# Interface chemistry of a minibinder against a MarR family regulator

The target was a bacterial transcriptional regulator of the MarR family. The site spanned helices, strands and loops, mixing charged, polar and aromatic side chains.

Target sequence: MSDQDMIVALHPDPAKQGTRVTKATYDSYRAALLQVIPAGADGVPFTALRELVLPHLPAGLSATTSPGWWTTTVKLDLEARGLIERVPGSKPQMVRRTAT

Starting minibinder, 67 residues: PPTQPEDDFEDAYEIAVNFIEGGGPPSDIARALDTLIDAIAAASPKTAKKMRKKLKKLLKKLLKKLA

The two are predicted to dock like this:
Amino acid sequence: MSDQDMIVALHPDPAKQGTRVTKATYDSYRAALLQVIPAGADGVPFTALRELVLPHLPAGLSATTSPGWWTTTVKLDLEARGLIERVPGSKPQMVRRTAT
Amino acid sequence: PPTQPEDDFEDAYEIAVNFIEGGGPPSDIARALDTLIDAIAAASPKTAKKMRKKLKKLLKKLLKKLA
Repeated sequence: MSDQDMIVALHPDPAKQGTRVTKATYDSYRAALLQVIPAGADGVPFTALRELVLPHLPAGLSATTSPGWWTTTVKLDLEARGLIERVPGSKPQMVRRTAT
Repeated sequence: PPTQPEDDFEDAYEIAVNFIEGGGPPSDIARALDTLIDAIAAASPKTAKKMRKKLKKLLKKLLKKLA
């Protein structure tokens, strides 16, 4: 498998290693997450993401990949890149898109 | 900036739960467990006690899946 087929999903803490993943699958989950994570102040629960993305994935992808693992892995990458954030003080963890 | 131990624990805990329930790369369960242990070591004594209780429950579920 070539480096063109892979991407490193980042961790929000720069001292921690990212996770090397298939780029095609990463792109699909990233697009789905950005559709379901709102800009609104309350956000959505982190633990709900694996269910929320399902209608937004390419056909069959949720049968051949783990949505729980992929939404968690890509959610961390989006936080590291500054595209989403944890709602400050939220318990349980709520996530929202960052303001632009 | 460094992430907080509580956030690191919650994120790694979800990775481990996802592995138990629906799979994922087997190498990621090892990394998740290492992260959980590191977060417990970095947390305050009261927070670490709560984290150890959750980790114990997680390990029981993981052992059942691997058996």

All structures, and every gain or loss in binding, were estimated by computation rather than measured. Each candidate carried replacements in the best binder so far, called the parent. The starting design had no reliably predicted position on the target.

## 1. Asp28, Arg31 and Thr35

Here asparagine in place of Asp28, glutamine in place of Arg31 and aspartate in place of Thr35 greatly raised predicted binding. A defined complex emerged, with Asn28, in the loop between the binder's helices, contacting target Thr19 and hydrogen-bonding to Trp69 and Thr73. In the second helix, Gln31 lay against target His11 and Lys16 and hydrogen-bonded to the Gln17 backbone, while Asp35 hydrogen-bonded to His11 and formed a salt bridge with Lys16.

Removing a positive charge and adding a negative one near that lysine plausibly helped, although no replacement was tested alone. This candidate became the parent.

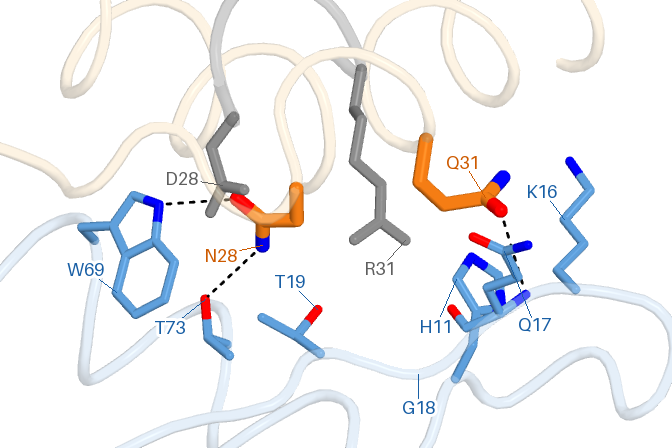
Asn28 and Gln31 (orange) in place of aspartate and arginine (gray), with target residues including His11, Lys16 and Trp69 (blue). The close-ups each come from a single predicted structure, whose polar contacts are dashed; the discussion ignores those that don't recur across predictions.

## 2. Asp11 and Glu14

The variant with threonine in place of Asp11 and asparagine in place of Glu14 was predicted to bind far worse, and could not be placed reliably. These first-helix acids had formed salt bridges, Asp11 with target Lys75 and Arg86, and Glu14 with Arg50. Losing them probably outweighed any relief of repulsion between Asp11 and target Glu79.

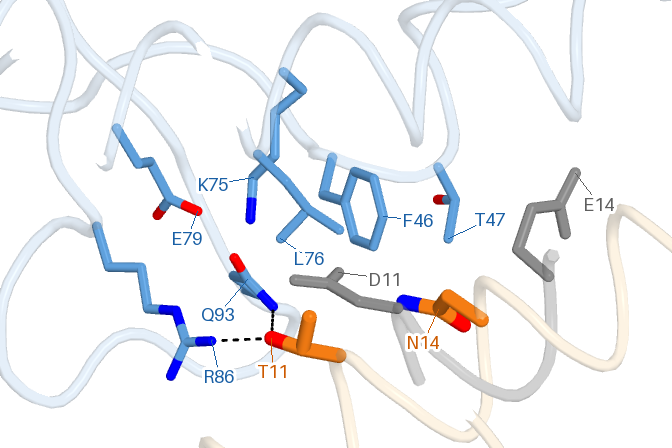
Thr11 and Asn14 in place of aspartate and glutamate, with target Phe46, Lys75, Glu79 and Arg86.

## 3. Asp8, Pro25 and Asp38

Histidine in place of Asp8, leucine in place of Pro25 and serine in place of Asp38 were together classed as sharply reducing computed affinity. No dependable complex remained. In the parent, Asp8 and Asp38, on different helices, had paired with target Arg86 and Lys16 respectively, while the loop's Pro25 rested against target Trp69. Any of these changes could have been responsible.

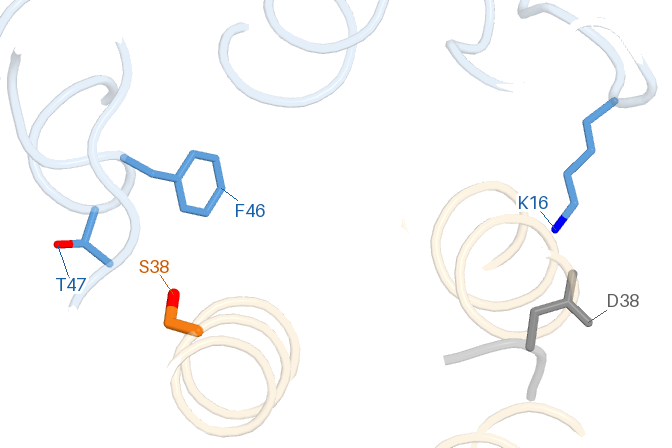
Serine in place of Asp38, overlaid on the parent's pose, with target Lys16, Phe46 and Thr47.

## 4. Asp8 and Asp11

Bearing leucine in place of Asp8 and threonine in place of Asp11, the binder was expected to bind far less strongly, and its position became uncertain. These aspartates, a helical turn apart, had shared target Arg86 as a salt-bridge partner. Neither new side chain could offer it a countercharge.

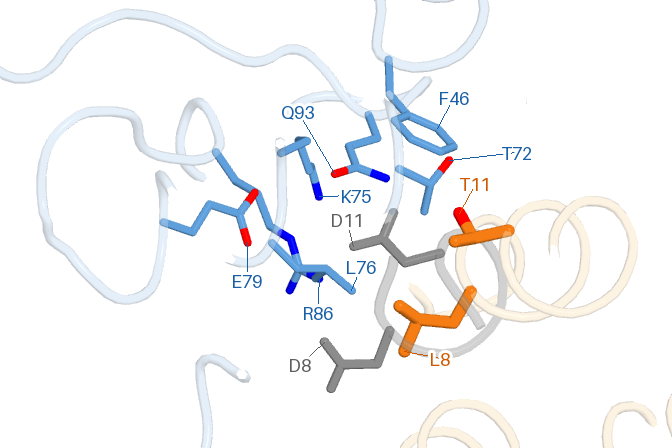
Leu8 and Thr11 in place of aspartates, overlaid on the parent's pose, with target Lys75, Leu76 and Arg86.

## 5. Asp7 and Glu10

In the model, glutamate in place of Asp7 and arginine in place of Glu10 appeared to compromise binding severely, leaving no credible complex. From the first helix, Asp7 had contacted target Arg86 and Gln93, while Glu10 lay against Phe46 and hydrogen-bonded to Gln93. Arginine may have suited this basic surface poorly, but the longer acid could also have contributed.

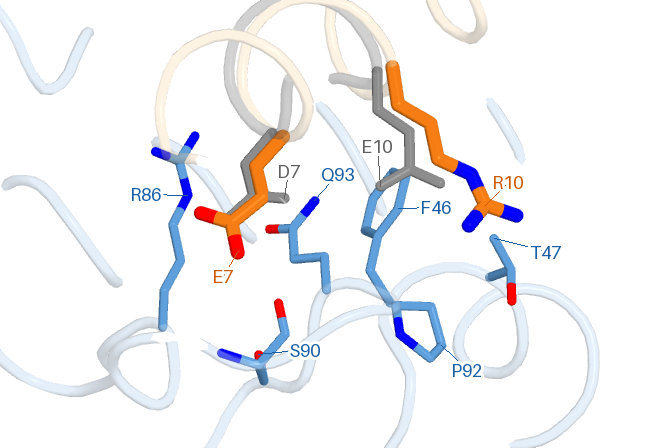
Glu7 and Arg10 in place of aspartate and glutamate, overlaid on the parent's pose, with target Phe46, Arg86 and Gln93.

## 6. Asn18

Glycine in place of Asn18 reduced predicted affinity. The first-helix asparagine had hydrogen-bonded to target Ser66 and fitted against Gly68 and Trp69, whereas glycine only grazed Trp69. Nearby, binder Ser27 gained a hydrogen bond to Trp69 as Asn28 lost its own. The missing side chain and glycine's low helix propensity both offered plausible explanations, and the parent was retained.

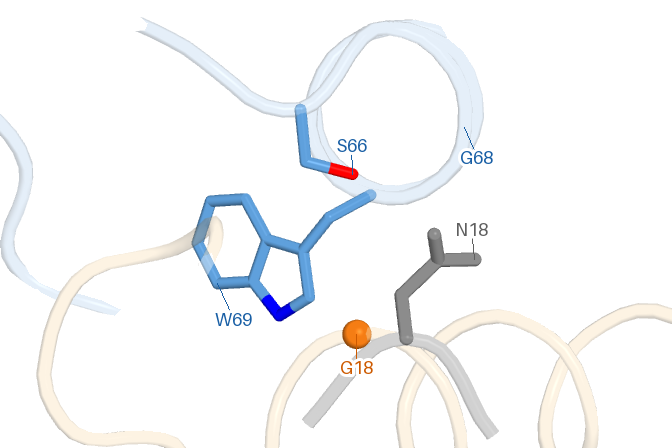
Glycine in place of Asn18, with target Ser66, Gly68 and Trp69.

## 7. Glu10 and Gly24

Here threonine in place of Glu10 and aspartate in place of Gly24 greatly lowered predicted binding, and no clear binding mode survived. Threonine was probably too short to reproduce glutamate's hydrogen bond to target Gln93. Gly24 had only brushed target Ser66 and Trp69, but may have allowed a loop shape unfavorable to aspartate.

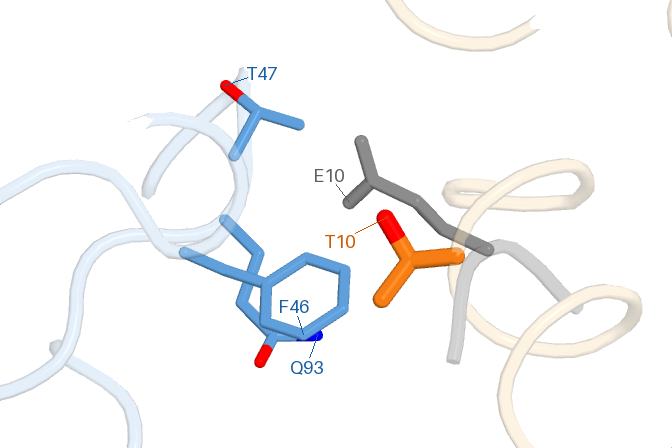
Threonine in place of Glu10, with target Phe46, Thr47 and Gln93.

## 8. Asp7

The variant with glutamine in place of Asp7 was predicted to bind far worse. This replacement alone left the binder without a settled position. Aspartate had sat against target Arg86 and Gln93, suggesting that its compact shape or negative charge mattered even without a salt bridge.

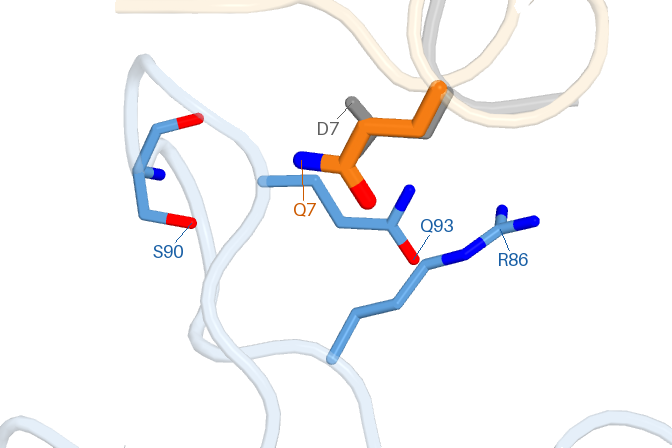
Glutamine in place of Asp7, overlaid on the parent's pose, with target Arg86, Ser90 and Gln93.

## 9. Ile15, Asn18 and Asp35

Glutamine in place of Ile15, threonine in place of Asn18 and serine in place of Asp35 made a candidate modelled as strongly affinity-reducing. In the first helix, Gln15 kept isoleucine's contact with target Thr72, reached Trp69 and hydrogen-bonded to Thr73. However, Thr18 lacked the hydrogen bond to target Ser66, and Ser35 gave up the bonds to His11 and Lys16. The added contacts apparently did not compensate.

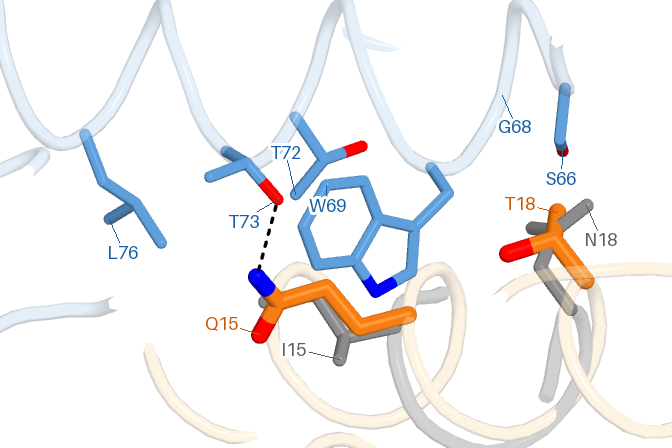
Gln15 and Thr18 in place of isoleucine and asparagine, with target Ser66, Trp69, Thr72 and Thr73.

## 10. Pro1

Bearing serine in place of Pro1, the binder was predicted to bind more strongly. Neither residue at this amino-terminal position touched the target consistently, so the contacts did not explain the gain. Ser1 was carried forward in the new parent.

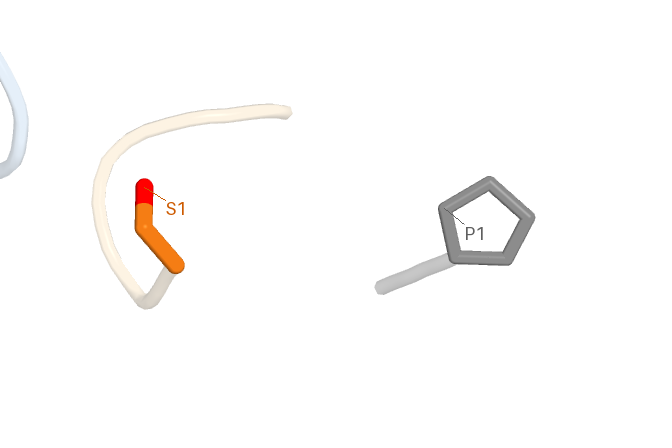
Serine in place of Pro1, with the earlier binder overlaid on the new pose and no target residue close enough to draw.

## 11. Asn28

By computation, lysine in place of Asn28 appeared to weaken binding drastically, and the complex became ill-defined. The loop asparagine had nestled against target Thr19 and Trp69, hydrogen-bonding to them. Lysine is longer, positively charged and unable to accept hydrogen bonds through its side chain, which probably made it a poor substitute.

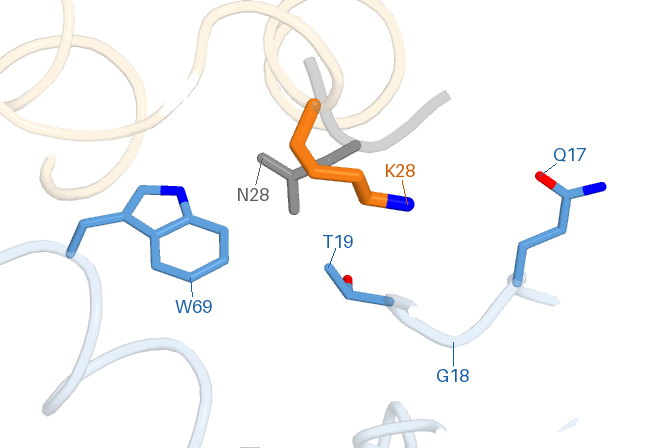
Lysine in place of Asn28, with target Gln17, Gly18, Thr19 and Trp69.

## 12. Gln4 and Leu36

Asparagine in place of Gln4 and methionine in place of Leu36 enhanced predicted affinity. Position 4, in the amino-terminal loop, only skimmed target Arg86 before and after, and position 36, in the second helix, made no lasting target contact in either form. Binder Glu14 lost its contact with target Gly68. The interface thus offered no clear explanation, but both replacements passed into the new parent.

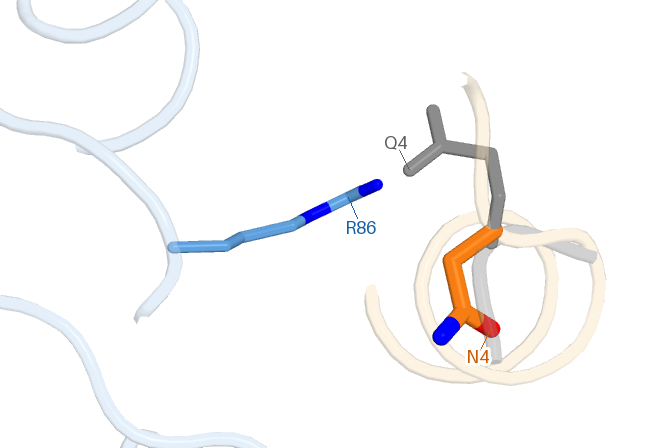
Asparagine in place of Gln4, with target Arg86.

## 13. Asp8, Glu14 and Ser27

Here glutamate in place of Asp8, tyrosine in place of Glu14 and glutamate in place of Ser27 lowered predicted binding steeply. Glu8 kept the charge but lost the salt bridge to target Arg86, which also exchanged binder Asp11 for Asp7 as a partner. Tyr14 lay against target Phe46, Thr47 and Arg50 without glutamate's ion pair, and the loop's Glu27 made no persistent contact. Disrupted charge pairing was a likely cause.

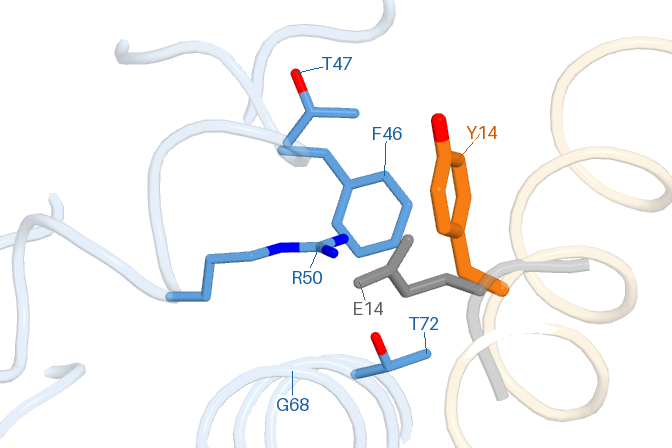
Tyrosine in place of Glu14, with target Phe46, Thr47 and Arg50.

## 14. Glu10 and Asp35

The variant with serine in place of Glu10 and leucine in place of Asp35 was expected to bind far worse, and had no trustworthy placement. Serine probably lacked the reach for target Phe46 and Gln93, while leucine could not reproduce aspartate's polar bonds to target His11 and Lys16.

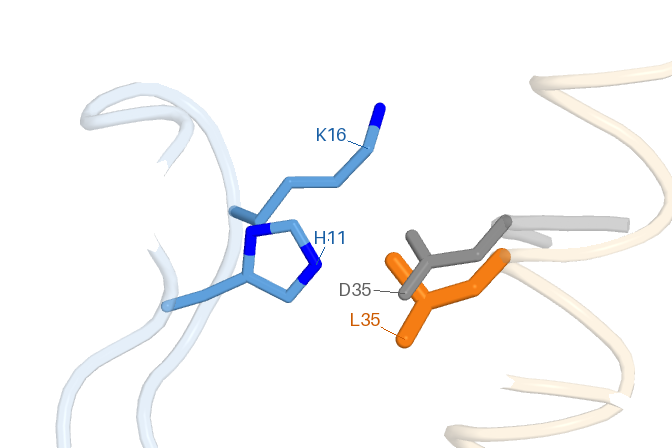
Leucine in place of Asp35, with target His11 and Lys16.

## 15. Asp7, Asp8 and Pro25

Proline in place of Asp7, glutamate in place of Asp8 and glutamine in place of Pro25 were jointly classed as greatly reducing predicted affinity. No convincing complex formed. The candidate altered aspartates facing target Arg86 and removed the ring resting on target Trp69. Proline at position 7 may also have disturbed the first helix.

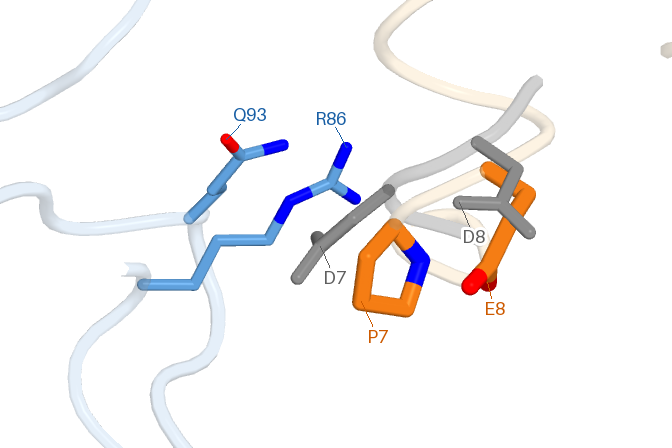
Pro7 and Glu8 in place of aspartates, with target Arg86 and Gln93.

## 16. Asp7

Bearing leucine in place of Asp7, the binder was modelled as binding far less strongly, with no assured orientation. Leucine branches like aspartate but is nonpolar. Together with the glutamine result, this suggested that the surface around target Arg86 and Gln93 favored the carboxylate itself.

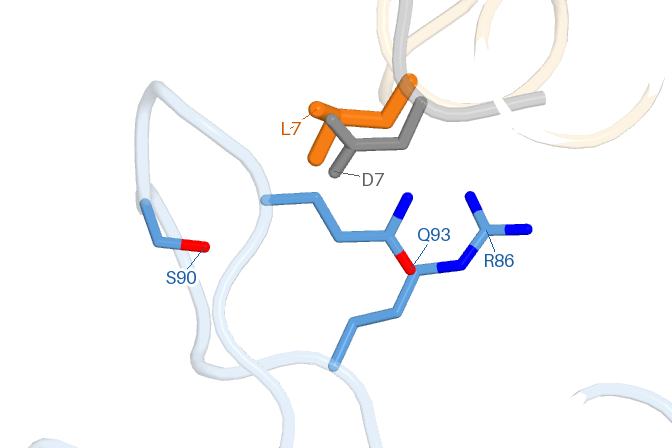
Leucine in place of Asp7, with target Arg86, Ser90 and Gln93.

## 17. Glu10

In the prediction, valine in place of Glu10 appeared to compromise binding severely. Valine still touched target Phe46 but could not hydrogen-bond to Gln93. Farther away, binder Asn18 lost its bond to target Ser66, and binder Gln31 traded contact with target His11 for Gln17. Nonpolar contact alone seemed insufficient at position 10.

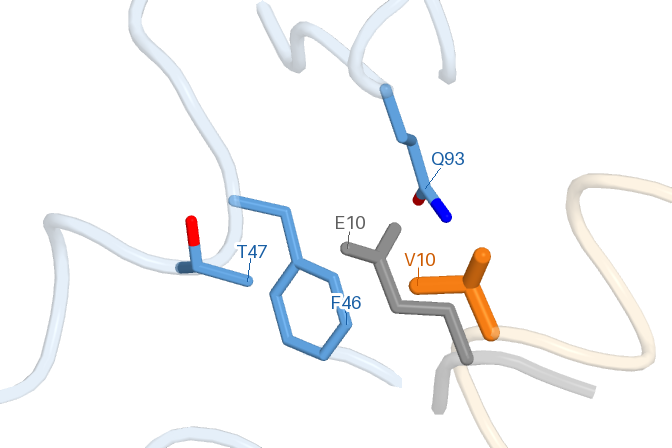
Valine in place of Glu10, with target Phe46, Thr47 and Gln93.

## 18. Asn4, Glu10 and Ile15

Proline in place of Asn4, aspartate in place of Glu10 and phenylalanine in place of Ile15 greatly reduced computed affinity, leaving the binding mode unresolved. The shorter acid may have missed target Gln93, and phenylalanine may have crowded target Thr72. Asn4 had scarcely contacted target Arg86, although a backbone effect of proline could not be excluded.

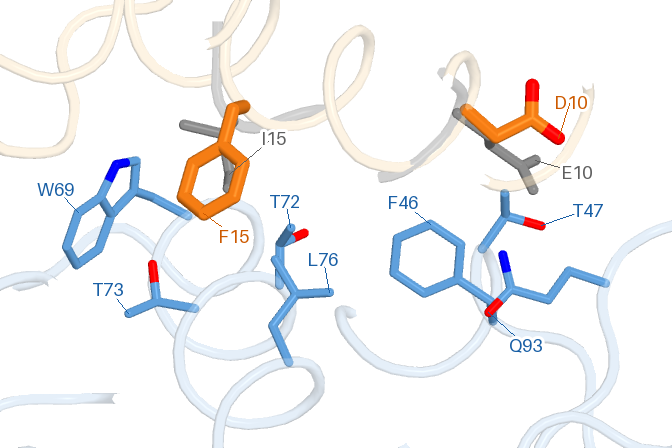
Asp10 and Phe15 in place of glutamate and isoleucine, with target Phe46, Trp69, Thr72 and Gln93.

## The resulting design and the target's preferences

The best design was candidate 12, predicted to bind far better than the start. It carried Ser1, Asn4, Asn28, Gln31, Asp35 and Met36.

Final sequence: SPTNPEDDFEDAYEIAVNFIEGGGPPSNIAQALDDMIDAIAAASPKTAKKMRKKLKKLLKKLLKKLA

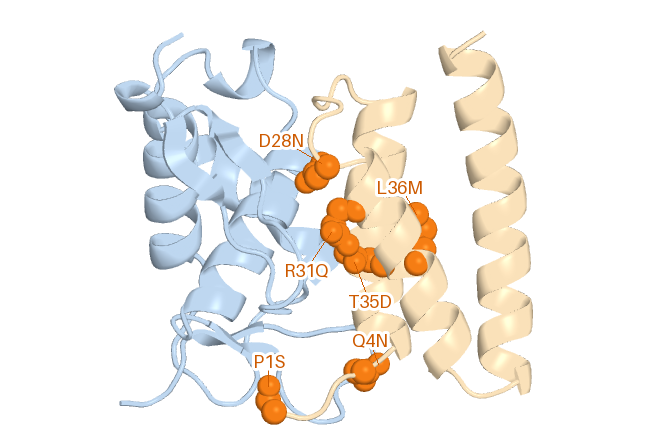
The final complex, with the target pale blue, the binder pale orange and side chains differing from the start as orange spheres.

The predictions favored a binder with acidic patches on both helices. On the first, Glu6 paired with target Lys91, Asp8 with Arg86, Asp11 with Lys75 and Arg86, and Glu14 with Arg50. Single replacements gave the clearest support for aspartate at position 7 and glutamate at position 10, both beside target Gln93. On the second helix, Asp35 and Asp38 paired with target Lys16, while neutral Gln31 lay against that lysine and His11, although these positions were changed only in combinations.

Between the patches, the models preferred compact, uncharged binder residues: Ile15 against target Thr72, and Asn18, Pro25 and Asn28 around target Trp69, with the asparagine amides supplying hydrogen bonds. They disfavored removing the side chain at position 18, placing lysine at position 28, and neutralizing the interface acids. Even exchanges between aspartate and glutamate occurred only in much poorer candidates, always alongside other replacements, suggesting that each acid's length was worth preserving along with its charge.